Designing an antibody against a Lingula IAP repeat protein

A phenylalanine on a surface loop, flanked by a glycine and a cysteine, marks the binding site on baculoviral IAP repeat-containing protein 7-B-like from Lingula unguis. The binder is an antibody Fv, numbered sequentially along each chain. All structures and effects here come from computational prediction, with nothing measured.

Target sequence: MRVEDFAVDALFAGPAYPQFTDICNRRATFGTWPLFLPELPDKLQAAGFFYTGFCDYVTCFYCGGQLRNWEDEGGSLTNVAWLEHARWVPRCPFLIAEKGQQFIDMVQSIYPPK

Starting antibody: VH: DVQLQESGPSLVKPSQTLSLTCSVTGDLLLGGPWSWIRKFPGNRLEYMGYVHQFLPPFYNPSLKSRISITRDTSKNQYYLDLNSVTTEDTATYYCANLQRGYWGQGTLVTVSA VL: DIVLTQSPATLSVTPGNSVSLSCRASQSVSKWFHWYQQKSHESPRLLIKYASTLESGIPSRFSGSGSGTDFTLSINSVETEDFGMYFCQQSDDMPITFGGGTKLEIK

Predicted structure:
């Protein structure tokens, strides 16, 4: 991938789920978030995710990336949703715009996908 | 206070299309999954598939060539179409939202010549 | 498909005694596992969600345990209203699948 092609594609491709560009619309999807899971909805919606209503699957409104198997972070100071977004979908245009490439590169170095 | 109600024919001839409606009251047909499930004689339950407000539908691979699930948000309804039925499709059909614990009453559909 | 195997197929119990129903999954479903009750001519009723979380409105004599592949539904001091069919269900992978059921009947 070249940076020029990626940037142009990101600008014209647009979000996969445009209705969820608004964070309030993403927040509204978490009403059935399982209670036994960590208190993640605020972090998830901030990181671009909305809840699918199935298991703990969440989907990024922009890249369409789907993540699951969220774990209890025990009061973590780090937004785990941004970390996992950067870990698994490092080329998401929303992620790049909001967190920057330096953050993504750091996550990829420390927490490579498995 | 939330009710799901199945409606449609109770008798369908082989080779025809089985069409059912799920009417949802007391809540809006938002998000998903909004599912169809059937129970055969002998108490075997089979998950047929779902429709979702924003995601692609899912159809059980055992049925995907014959099944279609659609929705009409303005009527707060979703629908099952099962093509080319045989007597083996005789079952009680339920609409359901499993995440929220909602089940319809079920409607028995008999496929018989 | 993930196969759920329930045992026993039939369980006879005198009201007031306690019982346990078993369900085994053919692969790990983590905690994406649920228990239902279904009485004759009724729709299934959700009892336990996520392996061990009691659904609102369900009596506390019902409880669930397990994770991964082996799950148990327990009914402490069975009441006459508890007789009927019990199904397990996994939601870890599509298609969603159900167990074959356990019939709880009066001894």
């Amino acid at each position: 991938m070249r940076v020029e092609d990626f940037a142009v594609d990101a600008l014209f491709a647009g979000p996969a789920y445009p209705q969820f560009t608004d964070i309030c619309n993403r927040r509204a999807t978490f009403g059935t978030w399982p209670l036994f899971l960590p208190e993640l909805p605020d972090k998830l919606q901030a990181a671009g995710f909305f809840y699918t209503g199935f298991c703990d699957y969440v989907t990024c409104f922009y890249c369409g990336g789907q993540l699951r198997n969220w774990e209890d972070e025990g009061g973590s100071l780090t937004n785990v949703a941004w970390l996992e977004h950067a870990r698994w979908v490092p080329r998401c245009p929303f992620l790049i715009a909001e967190k920057g490439q330096q953050f993504i590169d750091m996550v990829q170095s420390i927490y490579p996908p498995k | 206070d939330v009710q799901l109600q199945e409606s449609g024919p109770s008798l369908v001839k082989p080779s025809q299309t089985l069409s059912l409606t799920c009417s949802v009251t007391g809540d809006l047909l938002l998000g998903g999954p909004w599912s169809w499930i059937r129970k055969f004689p002998g108490n075997r339950l089979e998950y047929m598939g779902y429709v979702h407000q924003f995601l692609p539908p899912f159809y059980n691979p055992s049925l995907k060539s014959r099944i279609s699930i659609t929705r009409d948000t303005s009527k707060n309804q979703y629908y099952l179409d099962l093509n080319s039925v045989t007597t083996e499709d005789t079952a009680t059909y339920y609409c359901a939202n499993l995440q929220r614990g909602y089940w319809g009453q079920g409607t028995l559909v008999t496929v018989s010549a | 498909d993930i196969v759920l195997t329930q045992s026993p197929a039939t369980l006879s119990v005198t009201p007031g005694n306690s019982v346990s129903l078993s369900c085994r999954a053919s692969q790990s479903v983590s905690k994406w596992f649920h228990w239902y009750q279904q009485k004759s001519h009724e729709s299934p009723r959700l009892l336990i969600k996520y392996a061990s979380t009691l659904e609102s409105g369900i009596p506390s004599r019902f409880s669930g345990s397990g994770s991964g592949t082996d799950f148990t539904l327990s009914i402490n001091s069975v009441e006459t209203e508890d007789f009927g069919m019990y199904f397990c269900q996994q939601s870890d992978d599509m298609p969603i699948t159900f167990g074959g059921g356990t019939k709880l009947e009066i001894k």

Each mutant is compared with the parent sequence, meaning the best design so far.

1. What is the predicted effect of heavy-chain P33→Q on binding? Decline, and a steep one. The proline, in CDR-H1, rests against target G53. With glutamine there is no reliable pose, so a poor fit for a flexible polar side chain is only a guess.

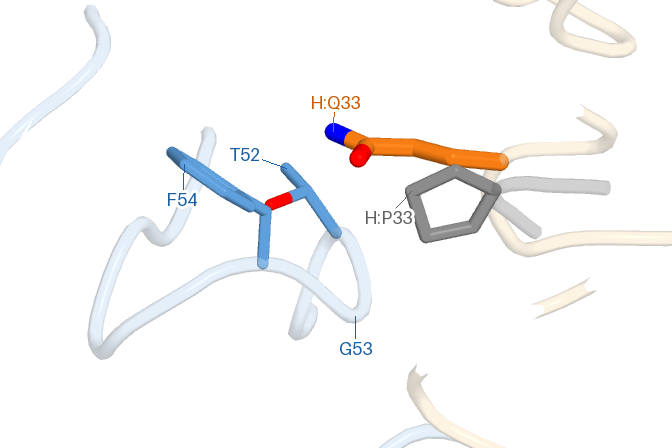
Heavy-chain P33→Q beside target T52, G53 and F54, with the old side chain gray, the new one orange and the target blue. Dashes in these pictures mark polar contacts in a single prediction; only those that persist from model to model count as bonds in the text.

2. Is heavy-chain P33→I/F54→Y a predicted improvement or a regression? An improvement, and it becomes the parent sequence. Isoleucine trades the contact with target G53 for one with target F54, which light-chain I96 now also meets. In CDR-H2, tyrosine keeps target Q19 and F20 and adds Y17. Fuller packing on aromatic rings may explain the gain, though this mutant cannot separate the two substitutions.

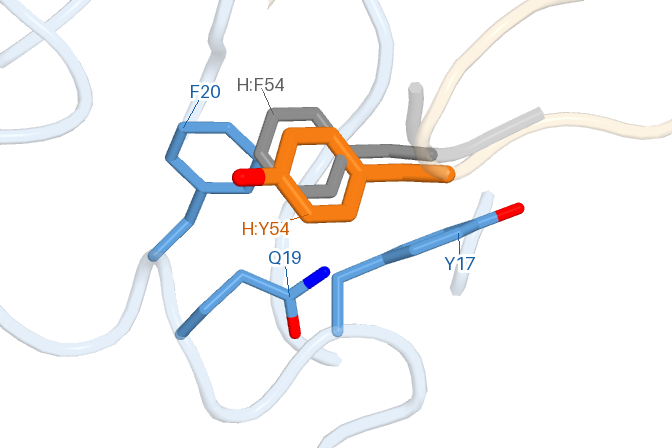
Heavy-chain F54→Y with target Y17, Q19 and F20.

3. With heavy-chain I33→R/Y54→F, would predicted binding suffer? Yes, badly, and no trustworthy pose emerges. The starting antibody docks with phenylalanine at heavy-chain 54, so suspicion falls on arginine, which puts a long, charged side chain where isoleucine meets target F54.

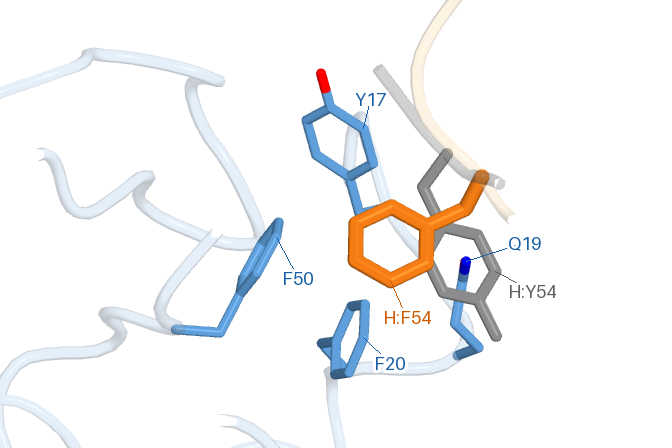
Heavy-chain Y54→F with target Y17, Q19, F20 and F50.

4. Would light-chain D92→T/D93→N be a step backward? Yes, predicted binding worsens sharply, and the antibody cannot be placed with confidence. In the parent's CDR-L3, D92 holds target R68 by a salt bridge and a backbone hydrogen bond, while D93 only grazes target F54. Removing both negative charges probably costs that pairing with the arginine.

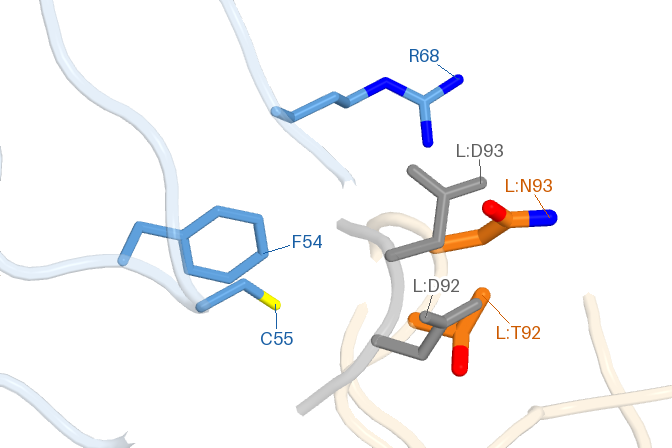
Light-chain D92→T/D93→N near target F54, C55 and R68.

5. True or false: heavy-chain G32→N is predicted to bind less tightly than its parent. False; it binds more tightly in the model and is carried forward. Glycine skims target T52 and G53, and asparagine merely brushes T32. Elsewhere, heavy-chain L30 gains the target helix at A28 and T29, heavy-chain Y54 exchanges target Q19 for F50, and heavy-chain Q99 loses hydrogen bonds to target Y51 and the T32 backbone. Replacing a flexible glycine may settle CDR-H1 against the helix.

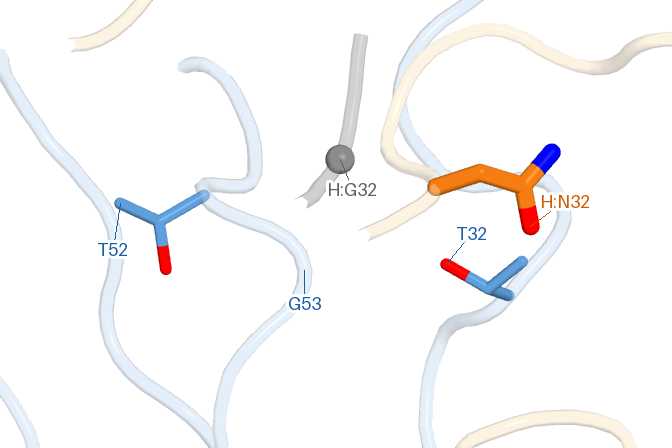
Heavy-chain G32→N near target T32, T52 and G53.

6. What verdict describes predicted binding for heavy-chain I33→N/light-chain K31→M? Decline, by a wide margin. Asparagine hydrogen-bonds to the backbone of target G53 but gives up isoleucine's packing on G53 and F54, and heavy-chain L30 leaves the helix. In CDR-L1, methionine meets target L35, where lysine skims F36. The new contacts apparently cannot repay the lost packing, although either substitution could contribute.

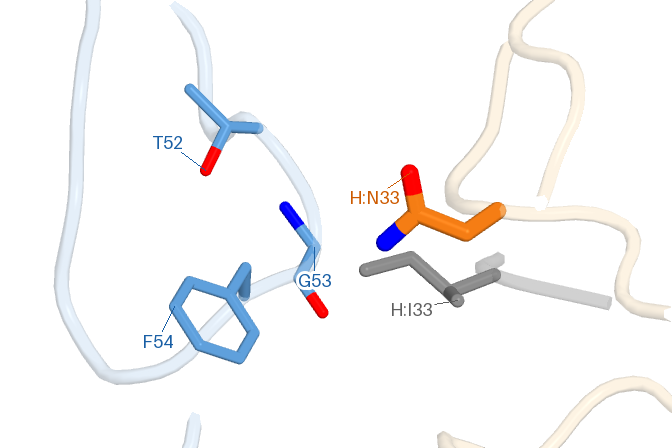
Heavy-chain I33→N beside target T52, G53 and F54.

7. Does heavy-chain L30→M/light-chain D92→E improve on the parent or regress? Neither; predicted binding is on par, and the parent stays. Methionine covers target A28 and T29 as leucine does. Glutamate keeps the salt bridge to target R68 without the backbone hydrogen bond, suggesting that charge matters more than that bond.

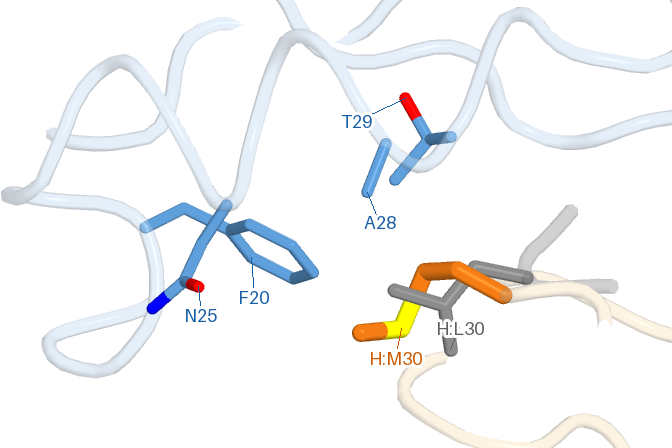
Heavy-chain L30→M with target F20, N25, A28 and T29.

8. Would light-chain S91→N hurt predicted binding? No, it would hold steady. Both side chains make only glancing contact with target F54 and C55. Heavy-chain L55 loses target F50 at no evident cost, and the substitution is not kept.

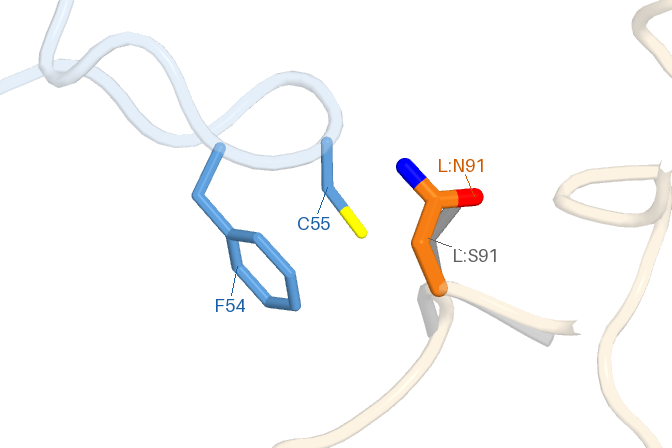
Light-chain S91→N near target F54 and C55.

9. Is light-chain Y50→F/D92→P a step backward? Yes, modelled binding worsens. In CDR-L2, phenylalanine preserves tyrosine's contacts with target P34 and F36. Proline makes a backbone hydrogen bond to target Y57 but loses both links to R68, which makes it the likelier cause.

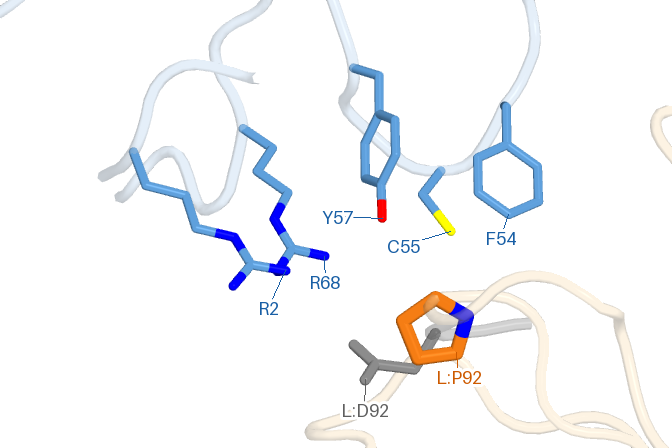
Light-chain D92→P among target F54, Y57 and R68.

10. True or false: heavy-chain N32→G/I33→P weakens predicted binding. True, and greatly. Proline still lies against target G53 and F54, and heavy-chain Q99 regains its earlier hydrogen bonds while losing another to target T32. However, heavy-chain L30 loses target A28 and T29. Restoring the original CDR-H1 seems to undo its fit against the helix.

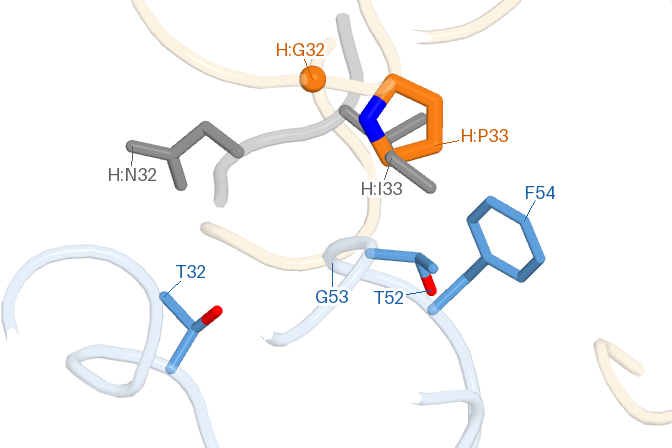
Heavy-chain N32→G/I33→P with target T32, T52, G53 and F54.

11. How does heavy-chain Y54→H/light-chain S91→D affect predicted binding? Decline, a large one. The parent's tyrosine now spans target F20, T29 and F50 and hydrogen-bonds to the Y51 backbone. The smaller histidine retains only F20, adding a hydrogen bond to Q19, and heavy-chain L30 loses the helix. Aspartate hardly engages target F54 and C55, but its charge could share the blame.

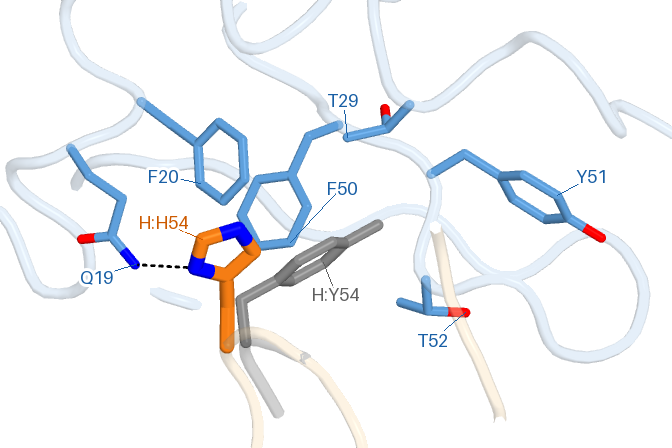
Heavy-chain Y54→H with target Q19, F20, T29, F50 and Y51.

12. Is heavy-chain N32→H/Y54→T expected to be an improvement or a regression? A major regression. Histidine, like asparagine, scarcely reaches target T32. Threonine meets target Q19 and F20 but loses T29, F50 and Y51, and heavy-chain L30 again leaves the helix. A large ring at heavy-chain 54 looks valuable, though neither substitution is tested alone.

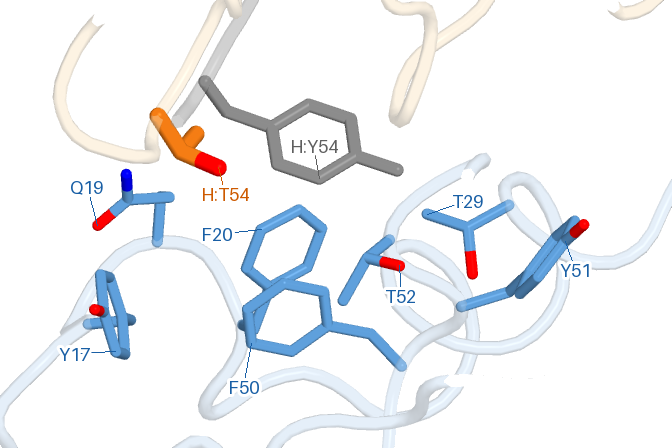
Heavy-chain Y54→T with target Q19, F20, T29 and F50.

13. If light-chain I96→L were made, would binding suffer? No, it is predicted to stay level. Leucine has less contact with target F54 than isoleucine does, so close packing from this CDR-L3 position seems dispensable. The parent stays.

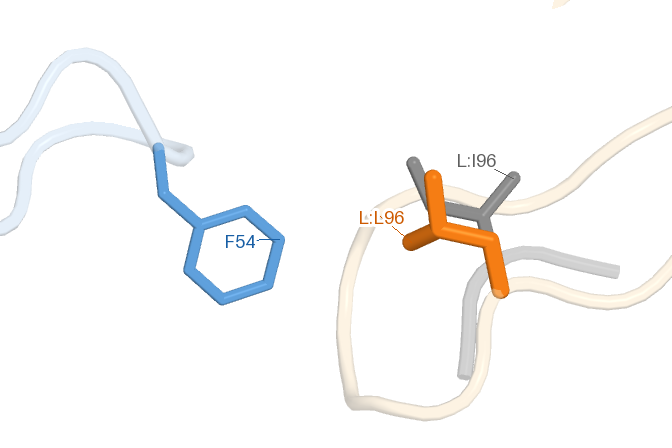
Light-chain I96→L beside target F54.

14. Would heavy-chain I33→P alone set the binder back? Yes, predicted binding worsens. Proline touches the same target residues, G53 and F54, yet heavy-chain L30 loses A28 and T29, and heavy-chain Q99 rearranges its hydrogen bonds. This isolates a benefit of isoleucine, perhaps through loop shape. The drop is milder than in mutant 10, consistent with heavy-chain N32 helping too.

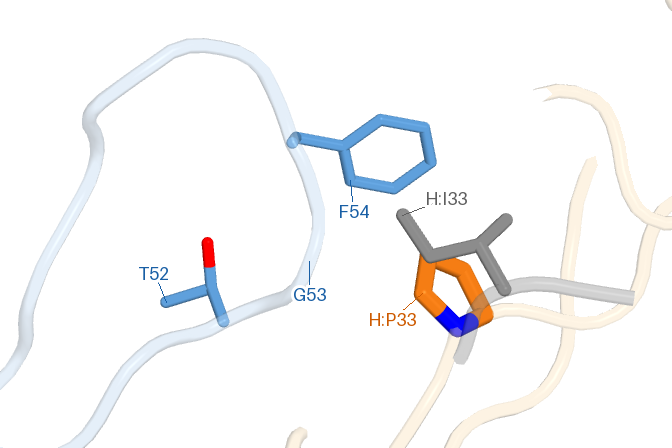
Heavy-chain I33→P beside target T52, G53 and F54.

15. True or false: heavy-chain H52→L/Q99→L binds less tightly in the model. True, far less, with no dependable pose. In the parent, H52 in CDR-H2 hydrogen-bonds to the backbone of target T52, and Q99 in CDR-H3 to target T32 and the G53 backbone. Leucine side chains cannot make these bonds, so at least one position probably needs to be polar.

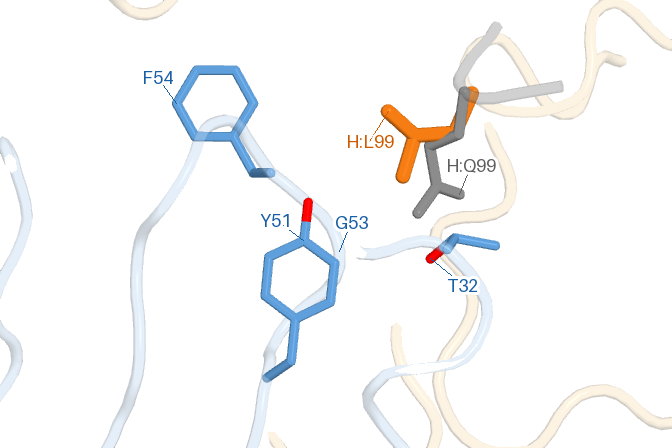
Heavy-chain Q99→L with target T32, Y51, G53 and F54.

16. Which verdict sums up predicted binding for light-chain W32→F/S91→A? Improvement, and this becomes the parent sequence. In CDR-L1, phenylalanine keeps tryptophan's contacts with target P34, F36, C55 and D56, while alanine stays at the fringe of F54 and C55. Light-chain K31 gains target F36, and heavy-chain Y54 loses its hydrogen bond to target Y51. Smaller side chains may seat the light chain better, but the contacts do not clearly explain the gain.

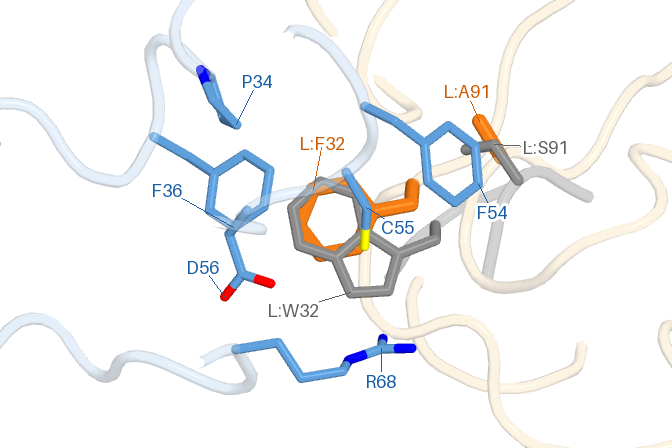
Light-chain W32→F/S91→A with target P34, F36, F54, C55 and D56.

17. Is heavy-chain I33→Q an improvement or a regression on this parent? A predicted regression. Glutamine keeps target F54 but loses G53, and heavy-chain L30 loses target A28. A branched, nonpolar side chain appears to fill this spot better.

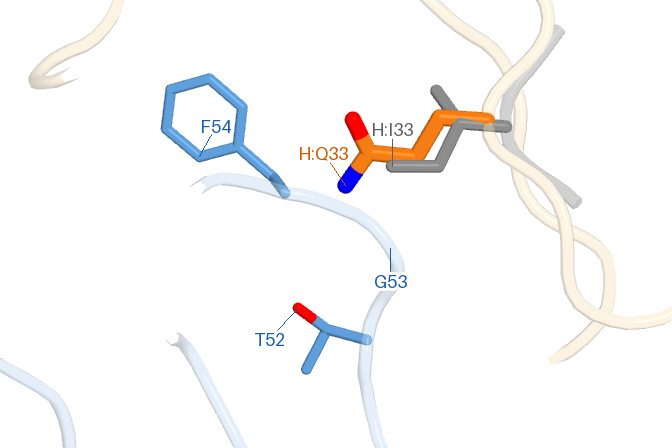
Heavy-chain I33→Q beside target T52, G53 and F54.

18. Would predicted binding suffer with light-chain D93→E? No, it holds steady, and the parent stays. Both acids sit at the edge of target F54 and R68, and only a faint contact with Y57 disappears.

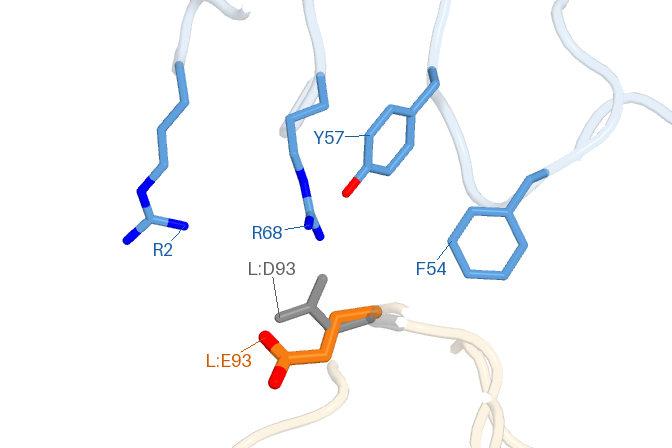
Light-chain D93→E near target F54, Y57 and R68.

The best design is mutant 16, carrying heavy-chain G32→N/P33→I/F54→Y and light-chain W32→F/S91→A. It is predicted to bind far better than the starting antibody, with moderate confidence in the modelled interface.

Final antibody: VH: DVQLQESGPSLVKPSQTLSLTCSVTGDLLLGNIWSWIRKFPGNRLEYMGYVHQYLPPFYNPSLKSRISITRDTSKNQYYLDLNSVTTEDTATYYCANLQRGYWGQGTLVTVSA VL: DIVLTQSPATLSVTPGNSVSLSCRASQSVSKFFHWYQQKSHESPRLLIKYASTLESGIPSRFSGSGSGTDFTLSINSVETEDFGMYFCQQADDMPITFGGGTKLEIK

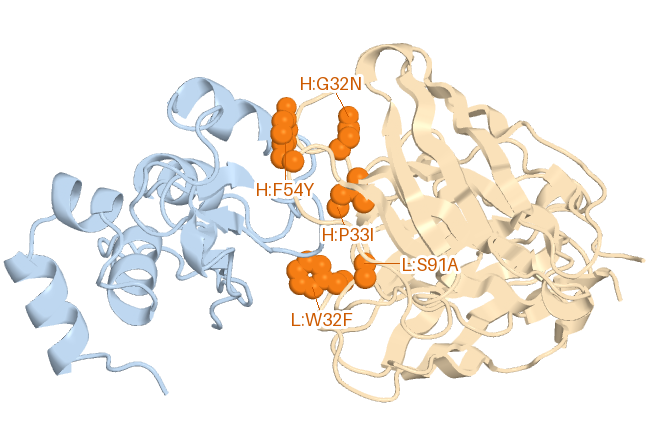
The final complex, with the target pale blue, the antibody pale orange and side chains that differ from the start as orange spheres.

The predictions favor nonpolar packing around target G53 and F54, with isoleucine at heavy-chain 33 supported by light-chain M94 and I96. They favor asparagine over glycine at heavy-chain 32, leucine or methionine at heavy-chain 30 against the target helix, and a large aromatic at heavy-chain 54 against target F20. Rings at light-chain 32 and 50 cover target P34 and F36. The favored polar anchors are heavy-chain H52 at target T52, heavy-chain Q99 at target T32, and an acid at light-chain 92 facing target R68.

The models argue against polar or charged residues at heavy-chain 33, and proline there trails isoleucine. Judging from paired substitutions, they also discourage shrinking heavy-chain Y54 to histidine or threonine, removing the charge at light-chain 92, and making both heavy-chain anchors nonpolar.